Interviewer: What does the binder cover on its target, barstar, the natural inhibitor of the ribonuclease barnase?

Designer: It covers a mixed surface. Prolines, leucines and tyrosines form a greasy stretch, and beside it sit several aspartates, so one side of the site is oily and the other strongly negative. The binder is a small helical protein that lays two helices and a loop across it.

Interviewer: Here are the two sequences to start from.
Barstar: MNQLIVSVDPSRMENPDLDMRYDLFDFLDELFPDMLQDGGYDYAGTQPLLLIFIEISKESPRLQLDSLLEAIQSYQRFGADFKNAIQVFIDSVDSDPVNSYPDS
Starting binder: SSMLDFARSLIRQAKAGELDPDNVMRILISMLEDVTGEGRRGRRRRLSEAEGMEMEELVAEFKPFYKKQQEKKKKKQQ

The two are predicted to dock like this:
Amino acid sequence: MNQLIVSVDPSRMENPDLDMRYDLFDFLDELFPDMLQDGGYDYAGTQPLLLIFIEISKESPRLQLDSLLEAIQSYQRFGADFKNAIQVFIDSVDSDPVNSYPDS
Amino acid sequence: SSMLDFARSLIRQAKAGELDPDNVMRILISMLEDVTGEGRRGRRRRLSEAEGMEMEELVAEFKPFYKKQQEKKKKKQQ
């Protein structure tokens, strides 16, 4: 099953709030009902980074990655600077995560 | 633990003037609430008792620095 890893650097936000560990998924789930599952969160300590995991259901193979990435960028509950603080990776079975936002 | 390293990094950055201490304190309190597990969503990360105790110690060690920063803000307003 594919999952997105949303990596958040809180130092790049004016008002970071860890409630986004829960709130980002709720936001996306409302936009894409029955297509996603909450994959939880974790920390990468030395950066520091918050990691948010969004699982893409096998029953939603037609979910467009571009639509999901656009929705993530539109998430502003804790500030319009969220999109400047994140990297998004796609993690597939048998492969390393692929950086999908921002484009490099 | 990666959680404890995350908290230590935030504290280090706040003391270095690289992060707003108000933001760091709010984040630390939110992390400590996950340790207790009370009333939070069912998606919270489970923490060991040892991690919880160490997290409480980090917050307690940060509080004196945080209070000094609040006192500086009050004096500047005067």

Designer: On barstar, the greasy part includes P10, P16, L18, Y43, P48 and L49, and the acidic part includes D19, D26, D38 and D42. One caution covers everything that follows: the structures come from a computer model, and so do the changes in binding, which nobody has measured here.

Interviewer: The first candidate is F6L/L10M. What do those residues do?

Designer: Both are on the binder's first helix. F6 lies against barstar's Y43, P48 and L49, and L10 rests on P48. The pair is predicted to impair binding severely, so the parent sequence stays. The model finds no settled placement for either new side chain. Leucine is shorter than phenylalanine and may fill the site less well, but there are no contacts to confirm that.

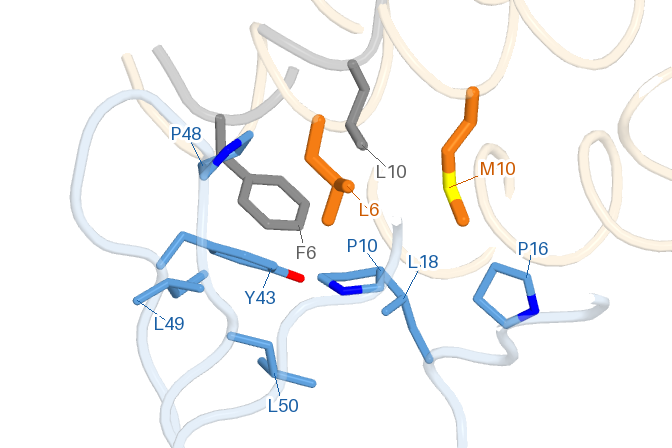
F6L/L10M near barstar's P10, L18, Y43, P48 and L49, with the old side chains gray, the new ones orange and the target's residues blue. Here and below, any dashes link polar atoms that lie close in one sampled model; the discussion ignores those that don't recur across predictions.

Interviewer: And S9V/S30Y, on the same parent?

Designer: S9, on helix 1, touches barstar's P48. S30, on helix 2, sits on L18 and hydrogen-bonds to R21. Predicted binding is weaker. V9 keeps P48, while Y30 spreads over D17, L18 and D19 and hydrogen-bonds to D17. R26 loses its hydrogen bond to P16's backbone. Tyrosine's bulk is a plausible cause, though S9V changes at the same time.

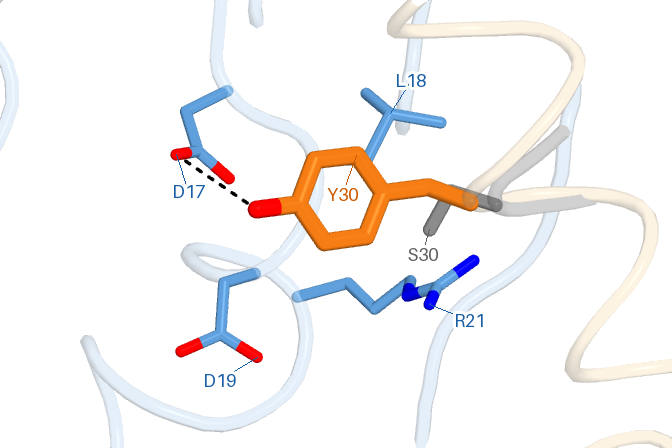
S30Y near barstar's D17, L18, D19 and R21.

Interviewer: What about F6W/L19H?

Designer: F6 has the greasy contacts already described, and L19, in the loop after helix 1, touches barstar's S11. The calculation strongly disfavors this candidate, and the parent sequence is kept. Neither new residue settles into a reliable position. Tryptophan may simply be too large for the space F6 fills, but the model shows no contacts that test the idea.

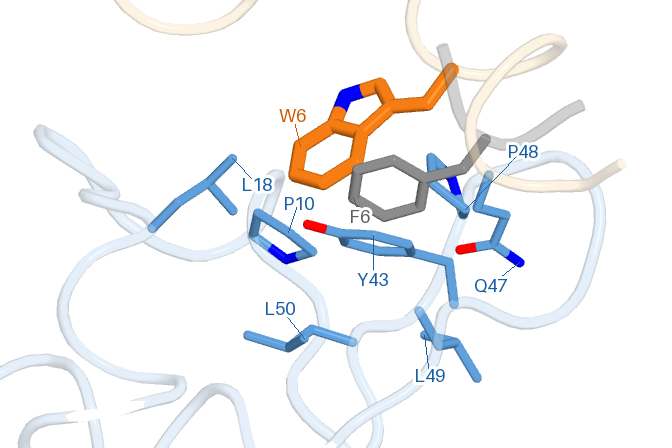
F6W near barstar's P10, L18, Y43, P48 and L49.

Interviewer: Next, I27V/S30Y.

Designer: I27, on helix 2, lies against barstar's P16 and L18, next to S30's contacts with L18 and R21. The modelled interface deteriorates sharply, and the substitutions are dropped. Again the new side chains have no dependable placement. Valine is smaller than isoleucine and tyrosine far larger than serine, so a poor fit is a reasonable inference, with the blame unassigned.

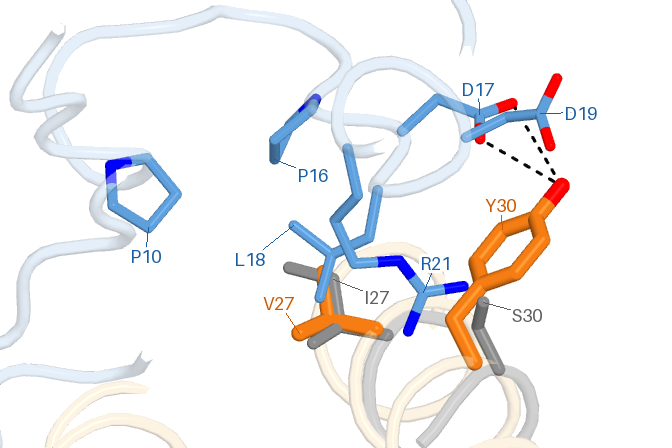
I27V/S30Y near barstar's P10, P16, D17, L18 and R21.

Interviewer: F6W comes back, this time as F6W/D34E.

Designer: D34, on helix 2, forms a salt bridge with barstar's R21 and hydrogen bonds to Y22 and Y41. The candidate is predicted to diminish binding by a large margin, so the parent sequence holds. Oddly, W6 now touches P10 and L18 as well as F6's old partners, and E34 keeps the salt bridge. S2 does lose its hydrogen bond to Y43's backbone, but the contacts don't really explain so large a drop.

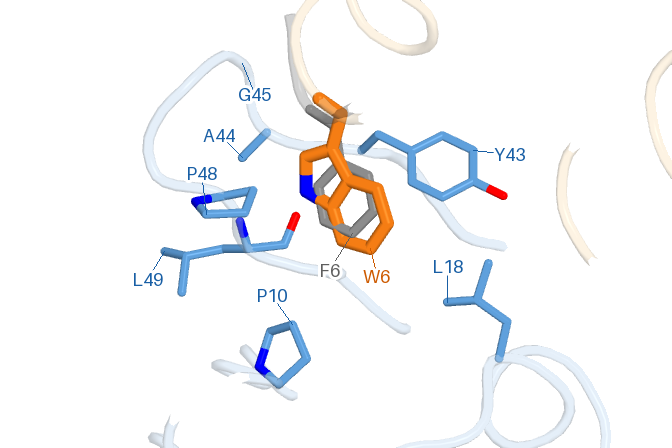
F6W near barstar's P10, L18, Y43, P48 and L49.

Interviewer: Then Q13L/R43A.

Designer: Q13, on helix 1, only grazes barstar's S11, Q47 and P48. R43, in the loop after helix 2, lies on Y22 and pairs with D26 and D38. This candidate is predicted to improve binding, and both substitutions enter the parent sequence. L13 now rests on P48 and A43 on Y41, while R41 picks up a salt bridge with D38. That may make up for the charge lost at 43, but the pair is tested together and neither half earns the credit.

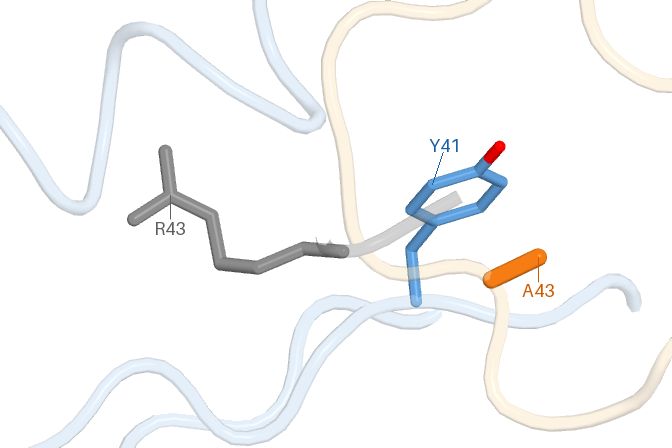
R43A near barstar's Y41, with the old binder laid onto the new pose.

Interviewer: On that new parent, I27M/G42P?

Designer: I27 still covers barstar's P16 and L18, and G42 shares a backbone-to-backbone hydrogen bond with Y41. Predicted binding is stronger again, and both changes are carried forward. M27 reaches P10 as well as P16 and L18, and F6 and M31 now touch L18 too. P42 gives up the hydrogen bond and merely brushes Y41. Methionine's long, greasy side chain suits this oily patch, though G42P may also contribute.

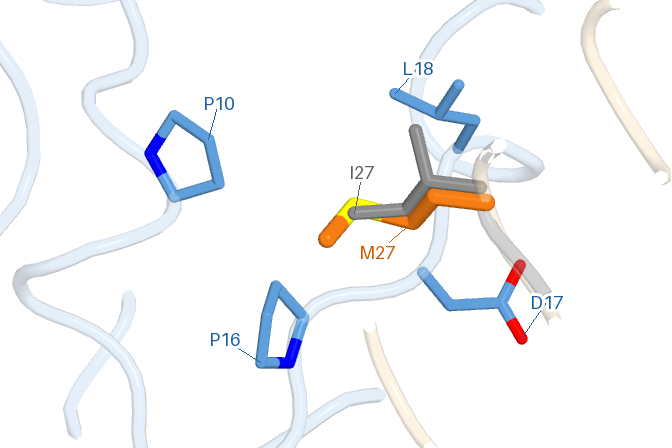
I27M near barstar's P10, P16, D17 and L18.

Interviewer: How does M3A/L19M do?

Designer: M3, on helix 1, sits against barstar's Y43, and L19 against S11. The calculation sees no real difference, so the parent sequence stays. A3 still meets Y43, and M19 adds P10 to S11. One greasy loop residue replacing another is a mild change, which fits the flat result.

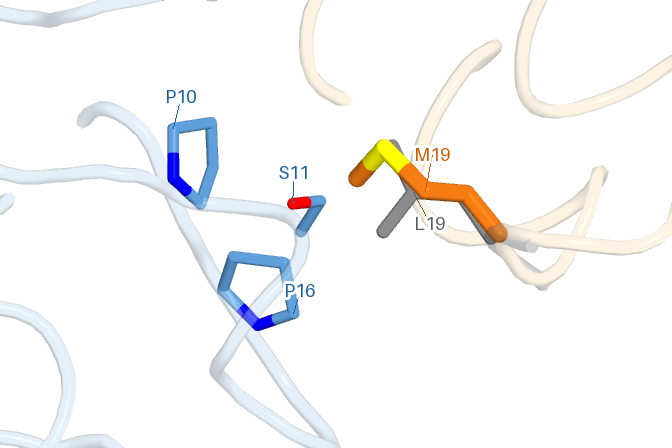
L19M near barstar's P10, S11 and P16.

Interviewer: And S9G/S30A?

Designer: In the current parent, S9 hydrogen-bonds to the backbone of barstar's G45 and touches P48, while S30 rests on L18. Predicted binding is essentially unchanged, and neither substitution is kept. G9 loses the hydrogen bond and hardly meets P48. A30 stays on L18, and its backbone hydrogen-bonds to R21. Alanine is as compact as serine, so it probably fits the same space.

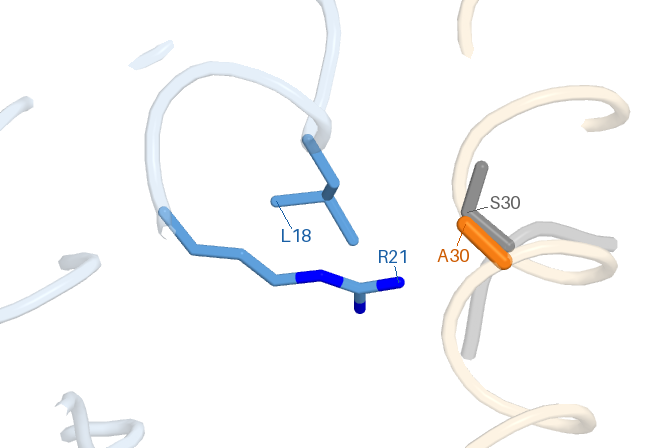
S30A near barstar's L18 and R21.

Interviewer: Now R40K/A43R.

Designer: R40, in the loop, forms a salt bridge with barstar's D19 and lies on Y22. A43 sits on Y41. The modelled interface neither gains nor loses noticeably, and the parent sequence remains. K40 pairs with D26 instead of D19, and R43 with D42. Lysine keeps arginine's positive charge, which may be why the first swap is tolerated.

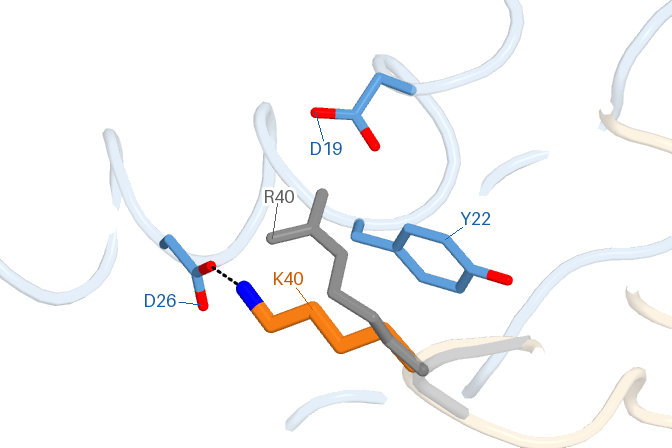
R40K near barstar's D19, Y22 and D26.

Interviewer: L19K/R44E flips a charge. What follows?

Designer: L19 touches barstar's S11. R44, in the loop, hydrogen-bonds to G39's backbone, covers G40, Y41 and F53, and shares a backbone-to-backbone hydrogen bond with Y41. The candidate is disfavored by the calculation, so the parent sequence stands. K19 holds S11 and hydrogen-bonds to the backbones of S11 and M13, but E44 has no lasting contact. A negative side chain near barstar's aspartates should be repelled, which makes R44E a suspect, not a proven culprit.

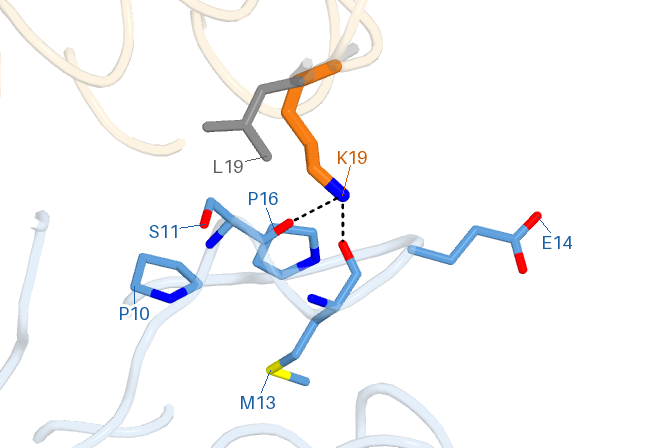
L19K near barstar's P10, S11, M13 and P16.

Interviewer: L19K returns in L13E/L19K.

Designer: L13 rests on barstar's P48 and L19 on S11. Predicted binding holds level, and the parent sequence is retained. E13 only skims Q47 and P48, K19 stays on S11, and F6 lets go of P10. So L19K can be present without a predicted loss, which adds to the suspicion of R44E. The contact between L13 and P48 also looks less essential than it seemed.

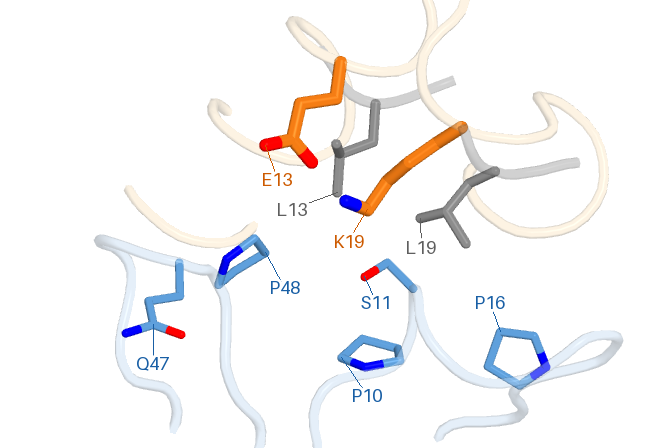
L13E/L19K near barstar's P10, S11, Q47 and P48.

Interviewer: What about R40S/R44K?

Designer: R40 has its salt bridge with barstar's D19, and R44 its contacts with G39, G40, Y41 and F53. The calculation puts this candidate level with the parent sequence, which is kept. S40 scarcely meets Y22, and K44 only skims G40 and Y41. The loop's remaining arginines may supply enough positive charge to cover the loss.

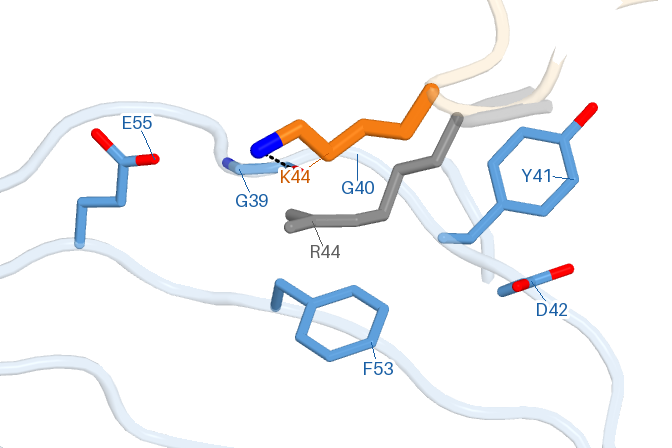
R44K near barstar's G39, G40, Y41, D42 and F53.

Interviewer: And L19M/S30T?

Designer: L19 touches barstar's S11 and S30 touches L18. The prediction barely moves, and the parent sequence stays. M19 reaches P10 as well as S11, and T30 remains on L18. Threonine is only a little larger than serine, so it probably still fits.

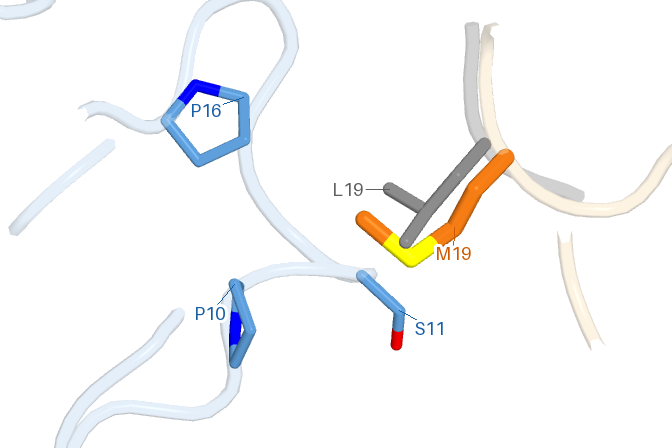
L19M near barstar's P10, S11 and P16.

Interviewer: M3L/F6Y goes back to helix 1.

Designer: M3 lies on barstar's Y43, and F6 now covers P10, L18, Y43, P48 and L49. The pair is predicted to impair binding, so neither change is adopted. L3 keeps Y43, but Y6 loses P10 and L18. Tyrosine adds a polar hydroxyl in a greasy setting, a likely handicap, although M3L isn't ruled out.

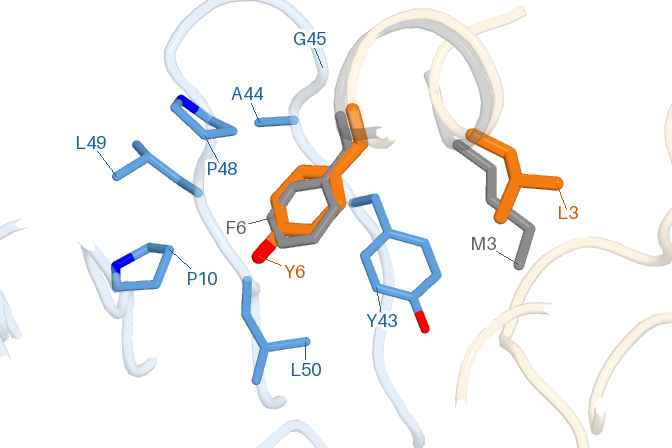
M3L/F6Y near barstar's P10, Y43, P48, L49 and L50.

Interviewer: L10M/D34L?

Designer: L10 now only grazes barstar's P10 and P48. D34 pairs with R21, hydrogen-bonds to Y41 and Y43, and lies on Y41. Predicted binding is weaker, and the parent sequence is unchanged. L34 keeps just Y41, and M10 just skims P48. An oily side chain beside a charged arginine is a poor match, though L10M may share the blame.

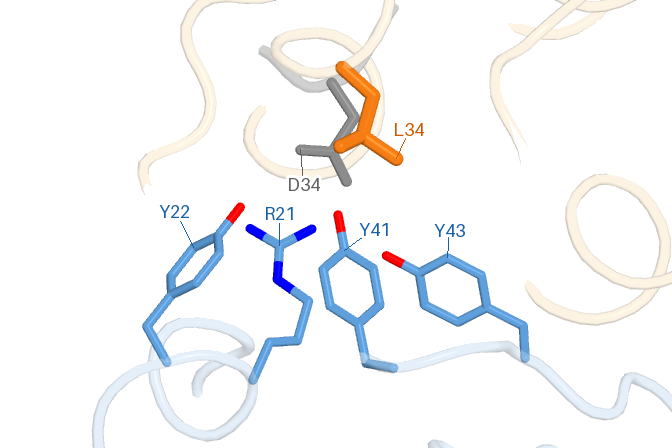
D34L near barstar's R21, Y22, Y41 and Y43.

Interviewer: F6M/D34G strips position 34 entirely.

Designer: It removes the same D34 contacts and replaces F6 on its greasy patch. Even so, the modelled interface comes out about even, and the parent sequence is kept. M6 holds Y43, P48 and L49 and adds G45, while G34 hardly meets Y41. Methionine is long and greasy, so it may stand in for phenylalanine. Why losing the salt bridge costs so little, the contacts don't say.

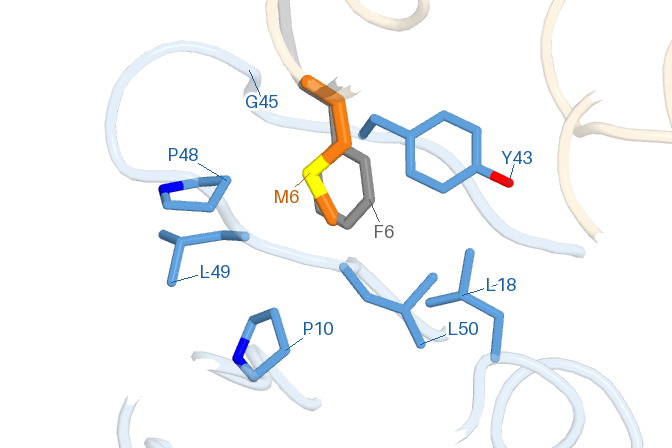
F6M near barstar's P10, L18, Y43, P48 and L49.

Interviewer: And S2E/R44S?

Designer: S2, at the start of helix 1, hydrogen-bonds to the backbone of barstar's Y43, and R44 has the contacts already listed. Predicted binding is no different to speak of, so the parent sequence stays. E2 lies on Y43 and hydrogen-bonds to G45's backbone, while S44 only skims G40 and Y41. Serine loses arginine's reach but brings no negative charge, which may be why it is tolerated.

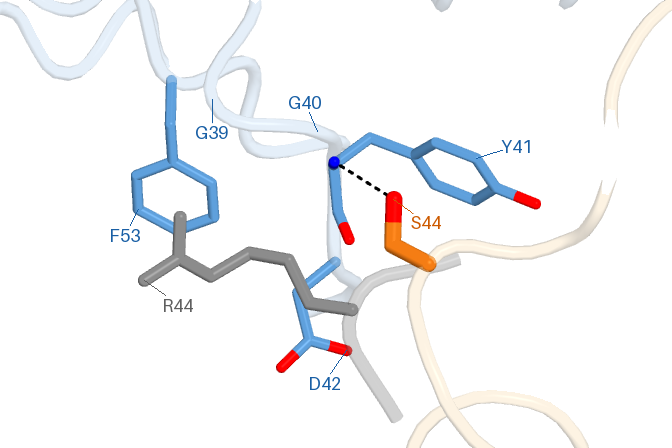
R44S near barstar's G39, G40, Y41, D42 and F53.

Interviewer: Which sequence is best overall?

Designer: The parent sequence that carries Q13L, I27M, G42P and R43A. Its predicted binding is stronger than the starting binder's.
Best design: SSMLDFARSLIRLAKAGELDPDNVMRMLISMLEDVTGEGRRPARRRLSEAEGMEMEELVAEFKPFYKKQQEKKKKKQQ

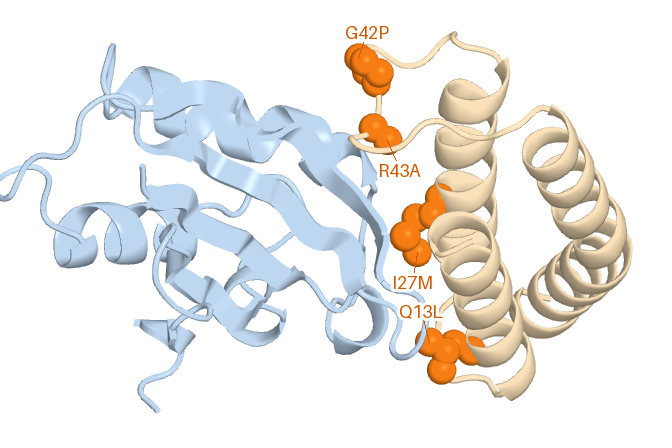
The whole complex, with barstar pale blue, the binder pale orange and the side chains that differ from the start shown as orange spheres.

Interviewer: So what does this target want from a binder?

Designer: The predictions favor a greasy side chain at position 6, against barstar's P10, L18, Y43, P48 and L49. Phenylalanine does best. Methionine passes in its one candidate, while leucine, tryptophan and tyrosine appear only in weaker ones, always with a partner change. Position 27 favors something long and oily over P10, P16 and L18, such as methionine. Position 30 favors a small residue: serine, alanine and threonine all serve, and both candidates with tyrosine fall.

Interviewer: And the charged side?

Designer: The loop's arginines face barstar's aspartates, and the predictions favor keeping that side positive overall. Single arginines look replaceable: R40 and R44 tolerate neutral substitutes, and position 43 takes alanine or arginine. A glutamate at 44 is best avoided. At 34, aspartate pairs with R21 and leucine looks unwise, but the level result with glycine means the salt bridge isn't shown to be essential.

Interviewer: Where is there freedom, and where doubt?

Designer: Position 19 accepts methionine, and probably lysine. Position 13 tolerates glutamate, so its leucine may matter little. L10M occurs only in weakened candidates, never alone, so it stays under suspicion. N23, M31, R41 and R45 also make contacts in the model, but no candidate changes them, so their importance is untested even by prediction.